# Nanobody substitutions against a bacterial pyridoxamine 5'-phosphate oxidase family protein

Target, a pyridoxamine 5'-phosphate oxidase family protein: MIIVEKAGELIAKSSEITLASINENGYPRICVLSKTKSEGIRKLWVSTGTNSVKVRHFIENPKASACICIDGNSITLLGRVSIMQDPIIKKEMWLDWFINHYSGGIDDPNYCILEFETIEATLWIDGEFVTVGGDQI

Starting nanobody (numbered sequentially, not by an antibody scheme): QVQLQESGGGLVQAGGSLRLSCVASGRTSGITQIVWFRQAPGKERKFVAAINGDLIFYAESVKGRFTISRDNAKNTVHLQMNSLKPEDTAVYYCHSRGSRGLPDYWGKGTQVTVSS

Folding the sequences together gives this model.
Amino acid sequence: MIIVEKAGELIAKSSEITLASINENGYPRICVLSKTKSEGIRKLWVSTGTNSVKVRHFIENPKASACICIDGNSITLLGRVSIMQDPIIKKEMWLDWFINHYSGGIDDPNYCILEFETIEATLWIDGEFVTVGGDQI
Amino acid sequence: QVQLQESGGGLVQAGGSLRLSCVASGRTSGITQIVWFRQAPGKERKFVAAINGDLIFYAESVKGRFTISRDNAKNTVHLQMNSLKPEDTAVYYCHSRGSRGLPDYWGKGTQVTVSS
């Protein structure tokens, strides 16, 4: 679908996403995270601190939502988060400026990558509004 | 196709110890995380502990009493439960999470009963 391809392009040029996790009491908690890579609307990767509240939430409950607002457009994603410990993936996702936050580099124990996998997307792009799931992702 | 088998449950007096094991078999290479949950009668399943590579997490109610560990040679995750209390009585489930479209899997559970 053309709108889904457009959404992927908008996500690709975004440097940040808003991500929601579910806390121990069932309430959503929202924060802004640096996006390191994306594959269309299907998958996003973000960096965060290993000891952060959101990582604890995703360990217990992988259900998540992400939102990207750019150029007057809105992309809302429902999905799951996995905590990635694979060194190959962590090296691939590393950005040069991360050294300012993770002084131990790629091997810094506080350096953590989250993989978001989309189940459903609601897109508001150039006046078109659609919700997609399954094979449309 | 992943199969998870729990063992080590049983009846123990308060203050005692049990060691649970979760053996994973099949296509285990996509598993990123092993989680222990427990479910008391009439209650929702609750998080107990998780191991994801070098990362280990505990529910507050079990910190200092329970220890999760991995034996990679046997594809086994252990939950050492010390200082057991009657409120630890539950069916304990092993749960695997994967990436790249690998589904989650649940074990059948093992009963832990702590008598006062």

All structures and binding changes described here were computed, and none was measured in the lab.

## Trial 1: D54->E + L55->T

Both positions were in the binder's CDR2. D54 only grazed target Q85, while L55 lay against the target's loop residues T50 and Q85.

Predicted affinity was much lower than for the starting design, which remained the running best. The variant could not be placed reliably on the target. Threonine is shorter and more polar than leucine and may have failed to span those loops, although the longer glutamate could also have contributed.

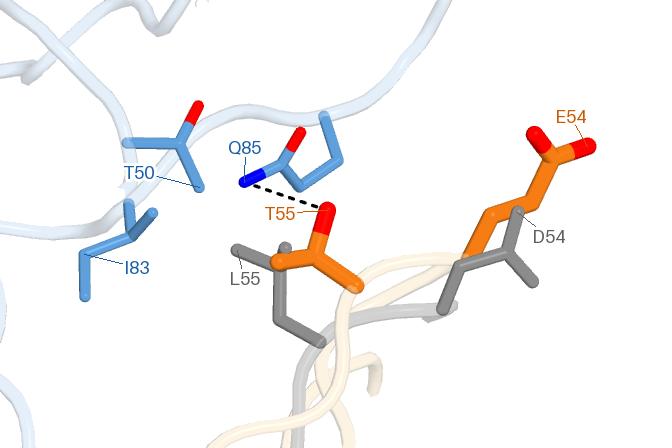
L55->T and D54->E near target T50, I83 and Q85, with old side chains in gray, new ones in orange and target residues in blue. In every panel, a dashed line is a polar contact in that particular model; a bond that most other predictions lack is treated as absent in the text.

## Trial 2: N52->H + R97->I

N52 in CDR2 hydrogen-bonded to the backbone of target I83. R97 in CDR3 bonded to the backbone of the target's helical residues F58, I59 and E60, and rested against P62.

This pair came out far behind in the prediction, with no dependable binding mode. Arginine can donate hydrogen bonds to several backbone carbonyls at once and isoleucine cannot, which was a plausible cause. The bulkier histidine was not tested separately.

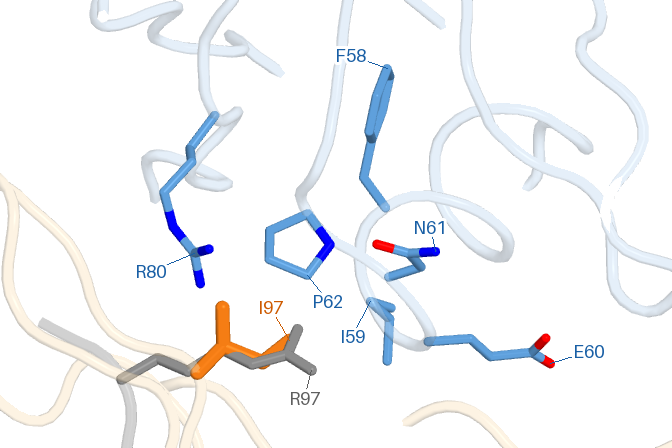
R97->I beside target F58, I59, E60, P62 and R80.

## Trial 3: T32->R + D104->N

T32 in CDR1 had no consistent target contact, whereas D104 in CDR3 formed a salt bridge with R80 on a target strand.

Computed binding went down sharply, and the model settled on no clear complex. Asparagine keeps aspartate's size but not its charge, so losing the salt bridge may have mattered, as may the large cation added at position 32.

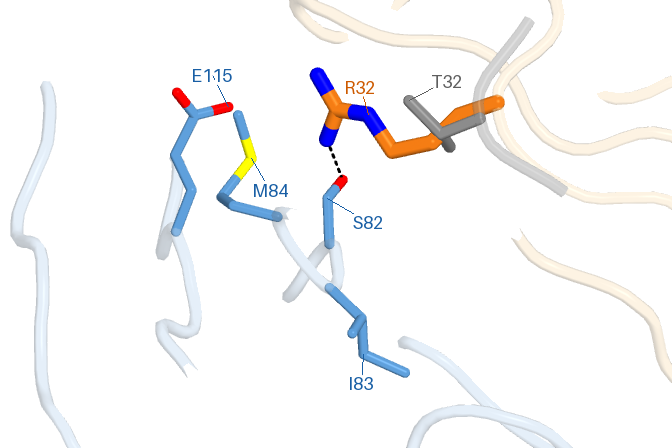
T32->R near target S82, I83, M84 and E115.

## Trial 4: G98->S + R100->G

These CDR3 residues made only glancing contacts, G98 with target S82 and R100 with target K43, I89 and E115.

Predicted affinity was higher, and the variant became the running best. S98 brushed target R80 and S82, G100 brushed K43, E115 and E117, and the backbone of binder G101 gained a hydrogen bond to target E117. The two substitutions together may have let the loop settle closer to the target's strands.

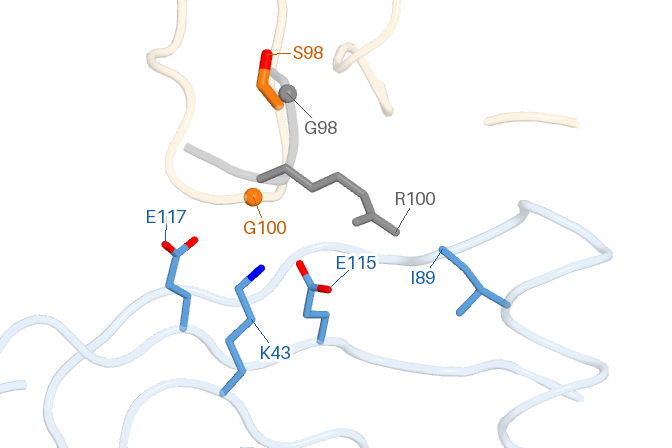
R100->G and G98->S with target K43, I89, E115 and E117.

## Trial 5: A50->Y + R97->I

A50 in CDR2 sat at the edge of contact with target I59. R97 still held the backbone of target F58, I59 and E60 and touched P62.

The variant came out behind the running best in the prediction. Y50 met target I59, and new contacts formed between binder F37 and target E60, N52 and Q85, and F57 and T50. However, I97 kept only the P62 contact. Binder Q33 and G101 lost their hydrogen bonds to target I59 and E117, and L55 left T50. The extra packing apparently did not make up for the lost bonds.

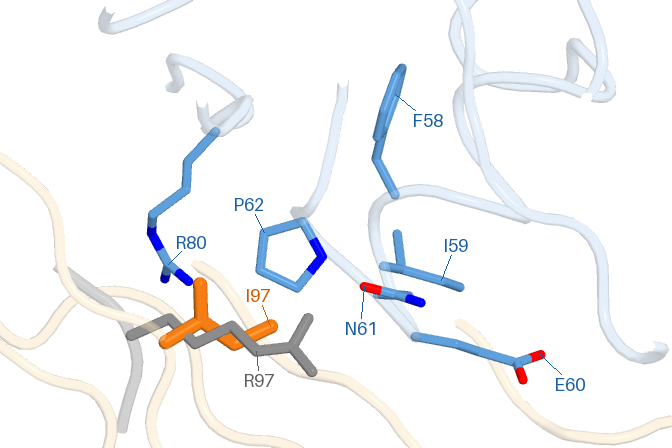
R97->I alongside target F58, I59, E60, N61 and P62.

## Trial 6: L55->A + F57->L

In CDR2, L55 covered target T50 and Q85, and F57 leaned on I59 in the target helix.

The pair was predicted to destabilize the complex severely, leaving no trustworthy pose. Both substitutions shrank hydrophobic side chains, which probably left too little surface against the target.

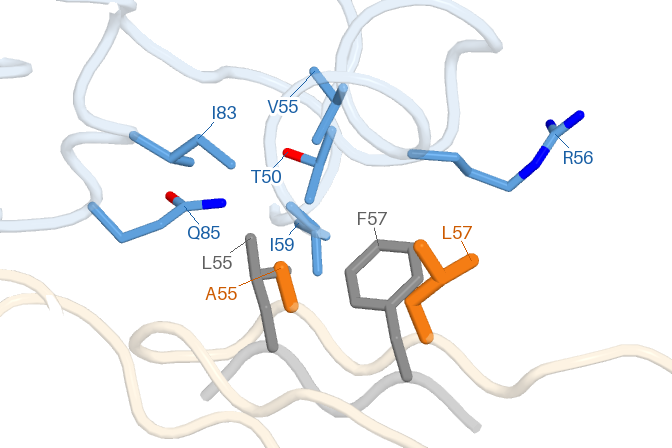
F57->L and L55->A among target T50, V55, R56, I59 and Q85.

## Trial 7: G53->S + F57->L

G53 in CDR2 lightly touched target Q85, and F57 lay against target I59.

Computed binding fell a long way. S53 reached target Q85, L57 contacted R56 and I59, and binder L55 also met I59. Meanwhile, binder F47 lost I59, and N52 and R97 lost their hydrogen bonds to the backbone of target I83 and F58, respectively. This suggested that the binder had shifted, through either a less flexible position 53 or the missing ring.

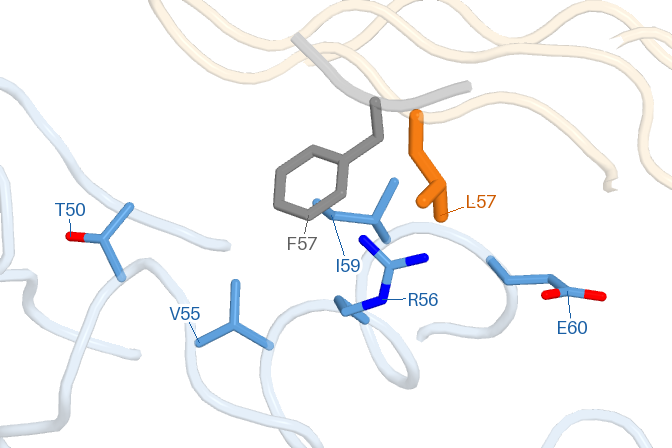
F57->L with target T50, V55, R56, I59 and E60.

## Trial 8: L55->I + S98->D

Binder L55 rested on target T50 and Q85, while S98 skimmed target R80 and S82.

Predicted affinity was far lower, and no convincing arrangement emerged. An aspartate near target R80 might seem attractive, but binder D104 already paired with that arginine. The added charge or isoleucine's different branching could have been responsible.

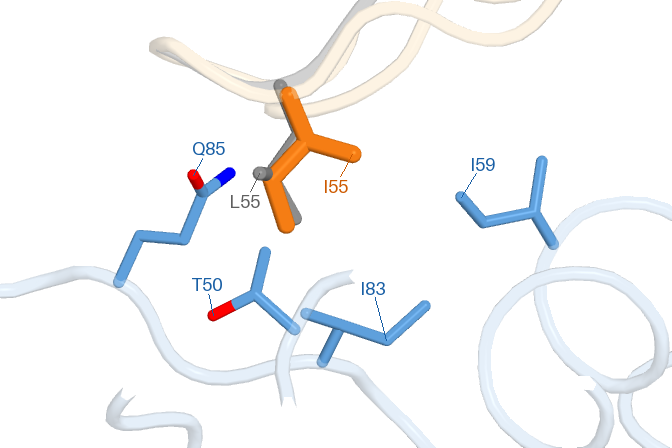
L55->I near target T50, I59, I83 and Q85.

## Trial 9: R97->Y + S99->T

Binder R97 bonded to the target backbone from F58 to E60 and touched P62. Its CDR3 neighbor S99 contacted target M84.

The prediction put this variant well behind, without a reliable placement. Tyrosine lacks arginine's charge and its spread of hydrogen-bond donors, making it a likelier cause than the methyl group added at position 99.

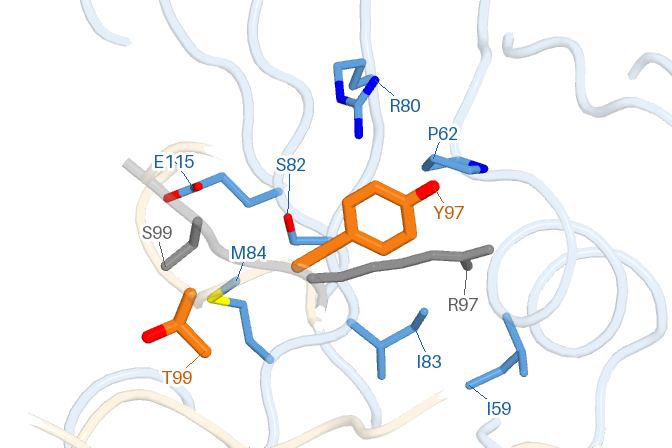
R97->Y and S99->T with target I59, P62, R80, M84 and E115.

## Trial 10: Q33->M + A50->P

Q33 in CDR1 touched target I59 and hydrogen-bonded to its backbone. Binder A50 hardly reached the same residue.

These substitutions were predicted to stabilize the complex and were carried into the running best. M33 now lay against target I83, and P50 against I59. In the binder's framework, F37 met target E60, the F47 backbone bonded to E60, and K46 bonded to the backbone of target E24. Binder L55 lost target T50. Giving each isoleucine a nonpolar partner, along with the framework contacts, seemed to outweigh the lost glutamine bond.

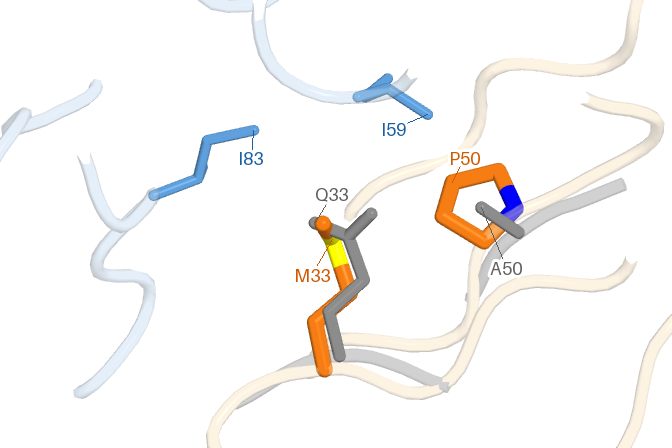
Q33->M and A50->P beside target I59 and I83.

## Trial 11: N52->T + S99->T

Binder N52 bonded to the backbone of target I83 and touched Q85. S99 now only brushed target S82, E115 and E117.

Computed binding went up, making this the running best. T52 gave up the hydrogen bond and only grazed target I83 and Q85, but T99 bonded to both E115 and E117. Binder T32 gained target M84, and L55 regained T50. Threonine's branching may have held its hydroxyl toward the glutamates, though the pairing left the credit uncertain. The result also suggested that R97->Y had been the main problem in trial 9.

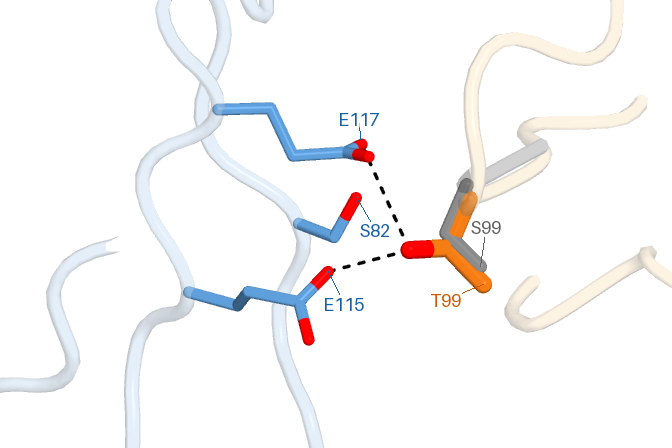
S99->T with target S82, E115 and E117.

## Trial 12: P50->L + F57->V

Binder P50 sat against target I59, and F57 by now spread across target N51, V55, R56 and I59.

Predicted affinity dropped steeply, and the model found no credible complex. Valine was probably too small to cover the ring's patch, and leucine may have fitted poorly in proline's place.

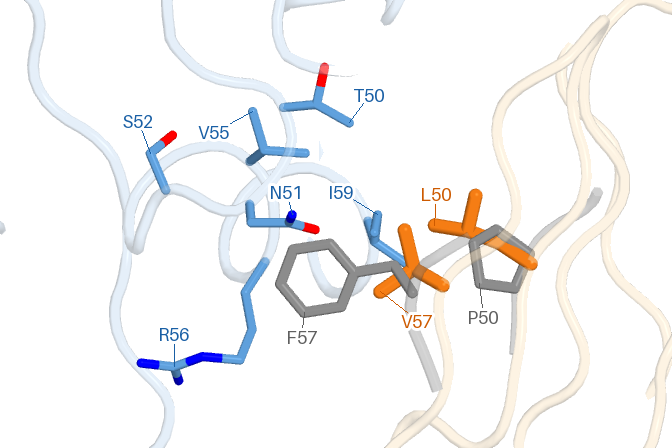
F57->V and P50->L, with the variant laid onto the earlier design's pose, near target N51, V55, R56 and I59.

## Trial 13: G53->N + F57->L

Binder G53 was in marginal contact with target Q85, while F57 covered target N51, V55, R56 and I59.

The pair came out behind in the prediction. N53 made fuller contact with target Q85, but L57 retained only I59. A broad aromatic face appeared to suit this patch better than leucine, although replacing the glycine may have carried its own cost.

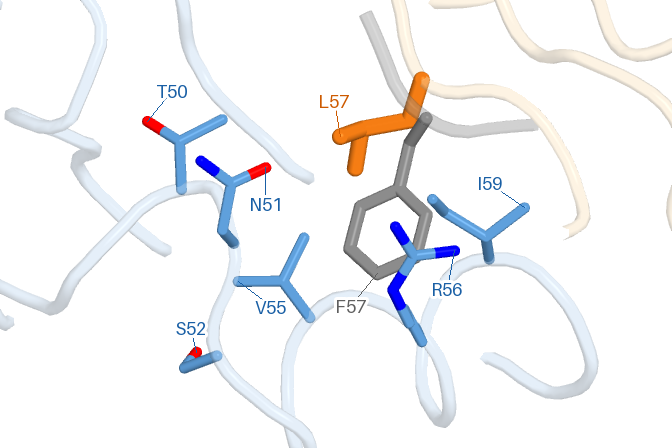
F57->L beside target N51, V55, R56 and I59.

## Trial 14: G53->S + D104->N

Binder G53 grazed target Q85, and D104 held its salt bridge to target R80.

A large loss of binding was predicted, with no well-defined pose. Each substitution had already appeared in a variant with much lower predicted affinity, so the lost charge, the lost glycine or both could have been at fault.

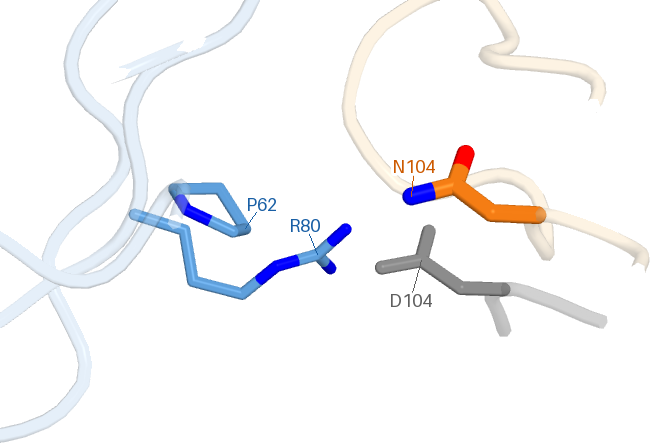
D104->N next to target P62 and R80.

## Trial 15: V35->I + D104->Y

V35, at the end of CDR1, just reached target I59. Binder D104 was paired with target R80.

Computed binding went down heavily, and the binder's position was unresolved. Tyrosine, like asparagine, could not form the salt bridge, which again pointed to the charge. Crowding by I35 could not be excluded.

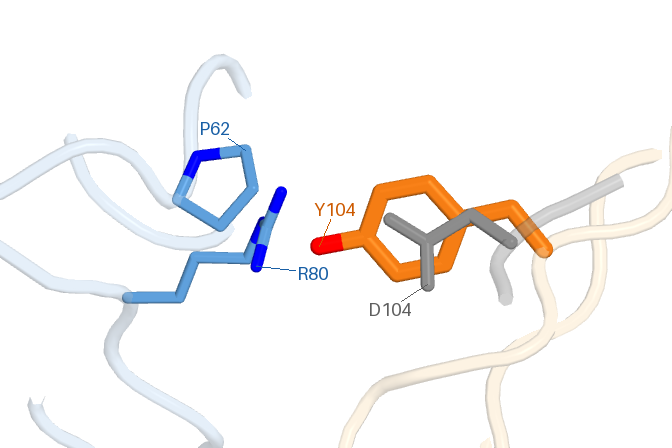
D104->Y next to target P62 and R80.

## Trial 16: L55->P + G100->K

Binder L55 touched target T50, and the G100 backbone hydrogen-bonded to target E117.

This variant was predicted to destabilize the complex greatly. K100 kept the backbone bond, but P55 had no lasting target contact. Binder T52 and I56 picked up target Q85, while T32 lost M84, F57 lost N51 and T99 lost its bond to E115. Binder R97 also came close to the like-charged target R80. Proline may have reshaped CDR2, or lysine may have displaced CDR3.

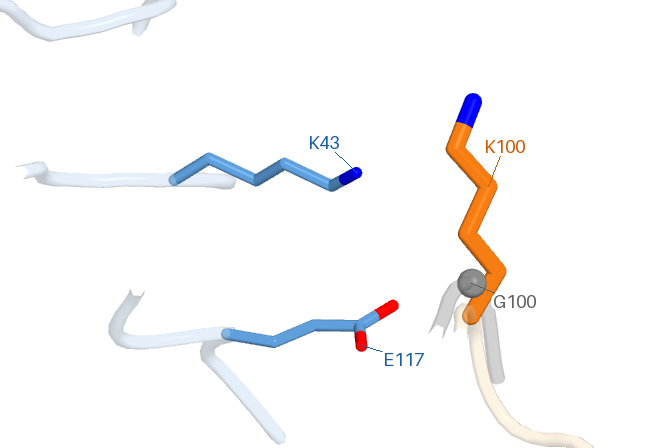
G100->K near target K43 and E117.

## The best design and what the target wants

The best design came from trial 11 and carried Q33->M + A50->P + N52->T + G98->S + S99->T + R100->G. Its predicted affinity was far higher than the starting design's, and its interface was modelled with confidence.

Final sequence: QVQLQESGGGLVQAGGSLRLSCVASGRTSGITMIVWFRQAPGKERKFVAPITGDLIFYAESVKGRFTISRDNAKNTVHLQMNSLKPEDTAVYYCHSRSTGGLPDYWGKGTQVTVSS

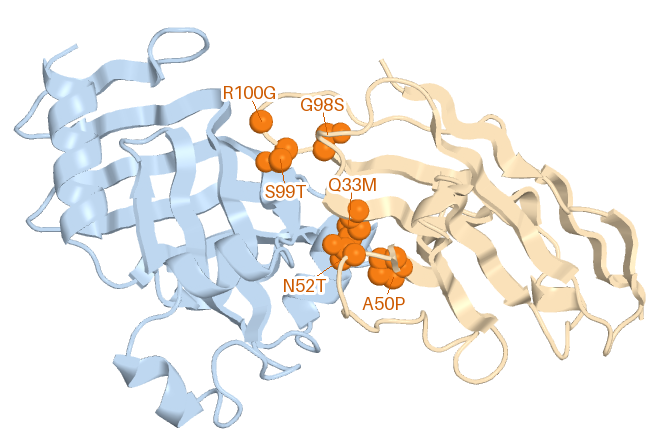
The whole final complex, with the target in pale blue, the binder in pale orange and side chains that differ from the start as orange spheres.

Since substitutions always came in pairs, the preferences at single positions remain inferences. At the target helix, the predictions favored binder R97 for bonding to the backbone of F58 to E60, an aromatic F57 across N51, V55, R56 and I59, and a compact P50 against I59. Framework residues F37, K46 and F47 extended the interface around target E60 and E24.

Along the target's strands, they favored an acidic D104 opposite R80 and a nonpolar M33 against I83. Small CDR3 residues also suited this surface: the S98 backbone bonded to target R80, T99 to E115 and E117, and the G100 and G101 backbones to E117. At the target's loops, binder L55 covered T50 and T32 met M84.

The predictions argued against replacing binder R97, neutralizing D104, shrinking F57, exchanging L55 or adding a side chain at G53. They also disfavored variants with leucine or tyrosine at position 50, aspartate at 98 or lysine at 100. The hydrogen bonds from Q33 and N52, by contrast, could be traded away when other contacts formed in their place.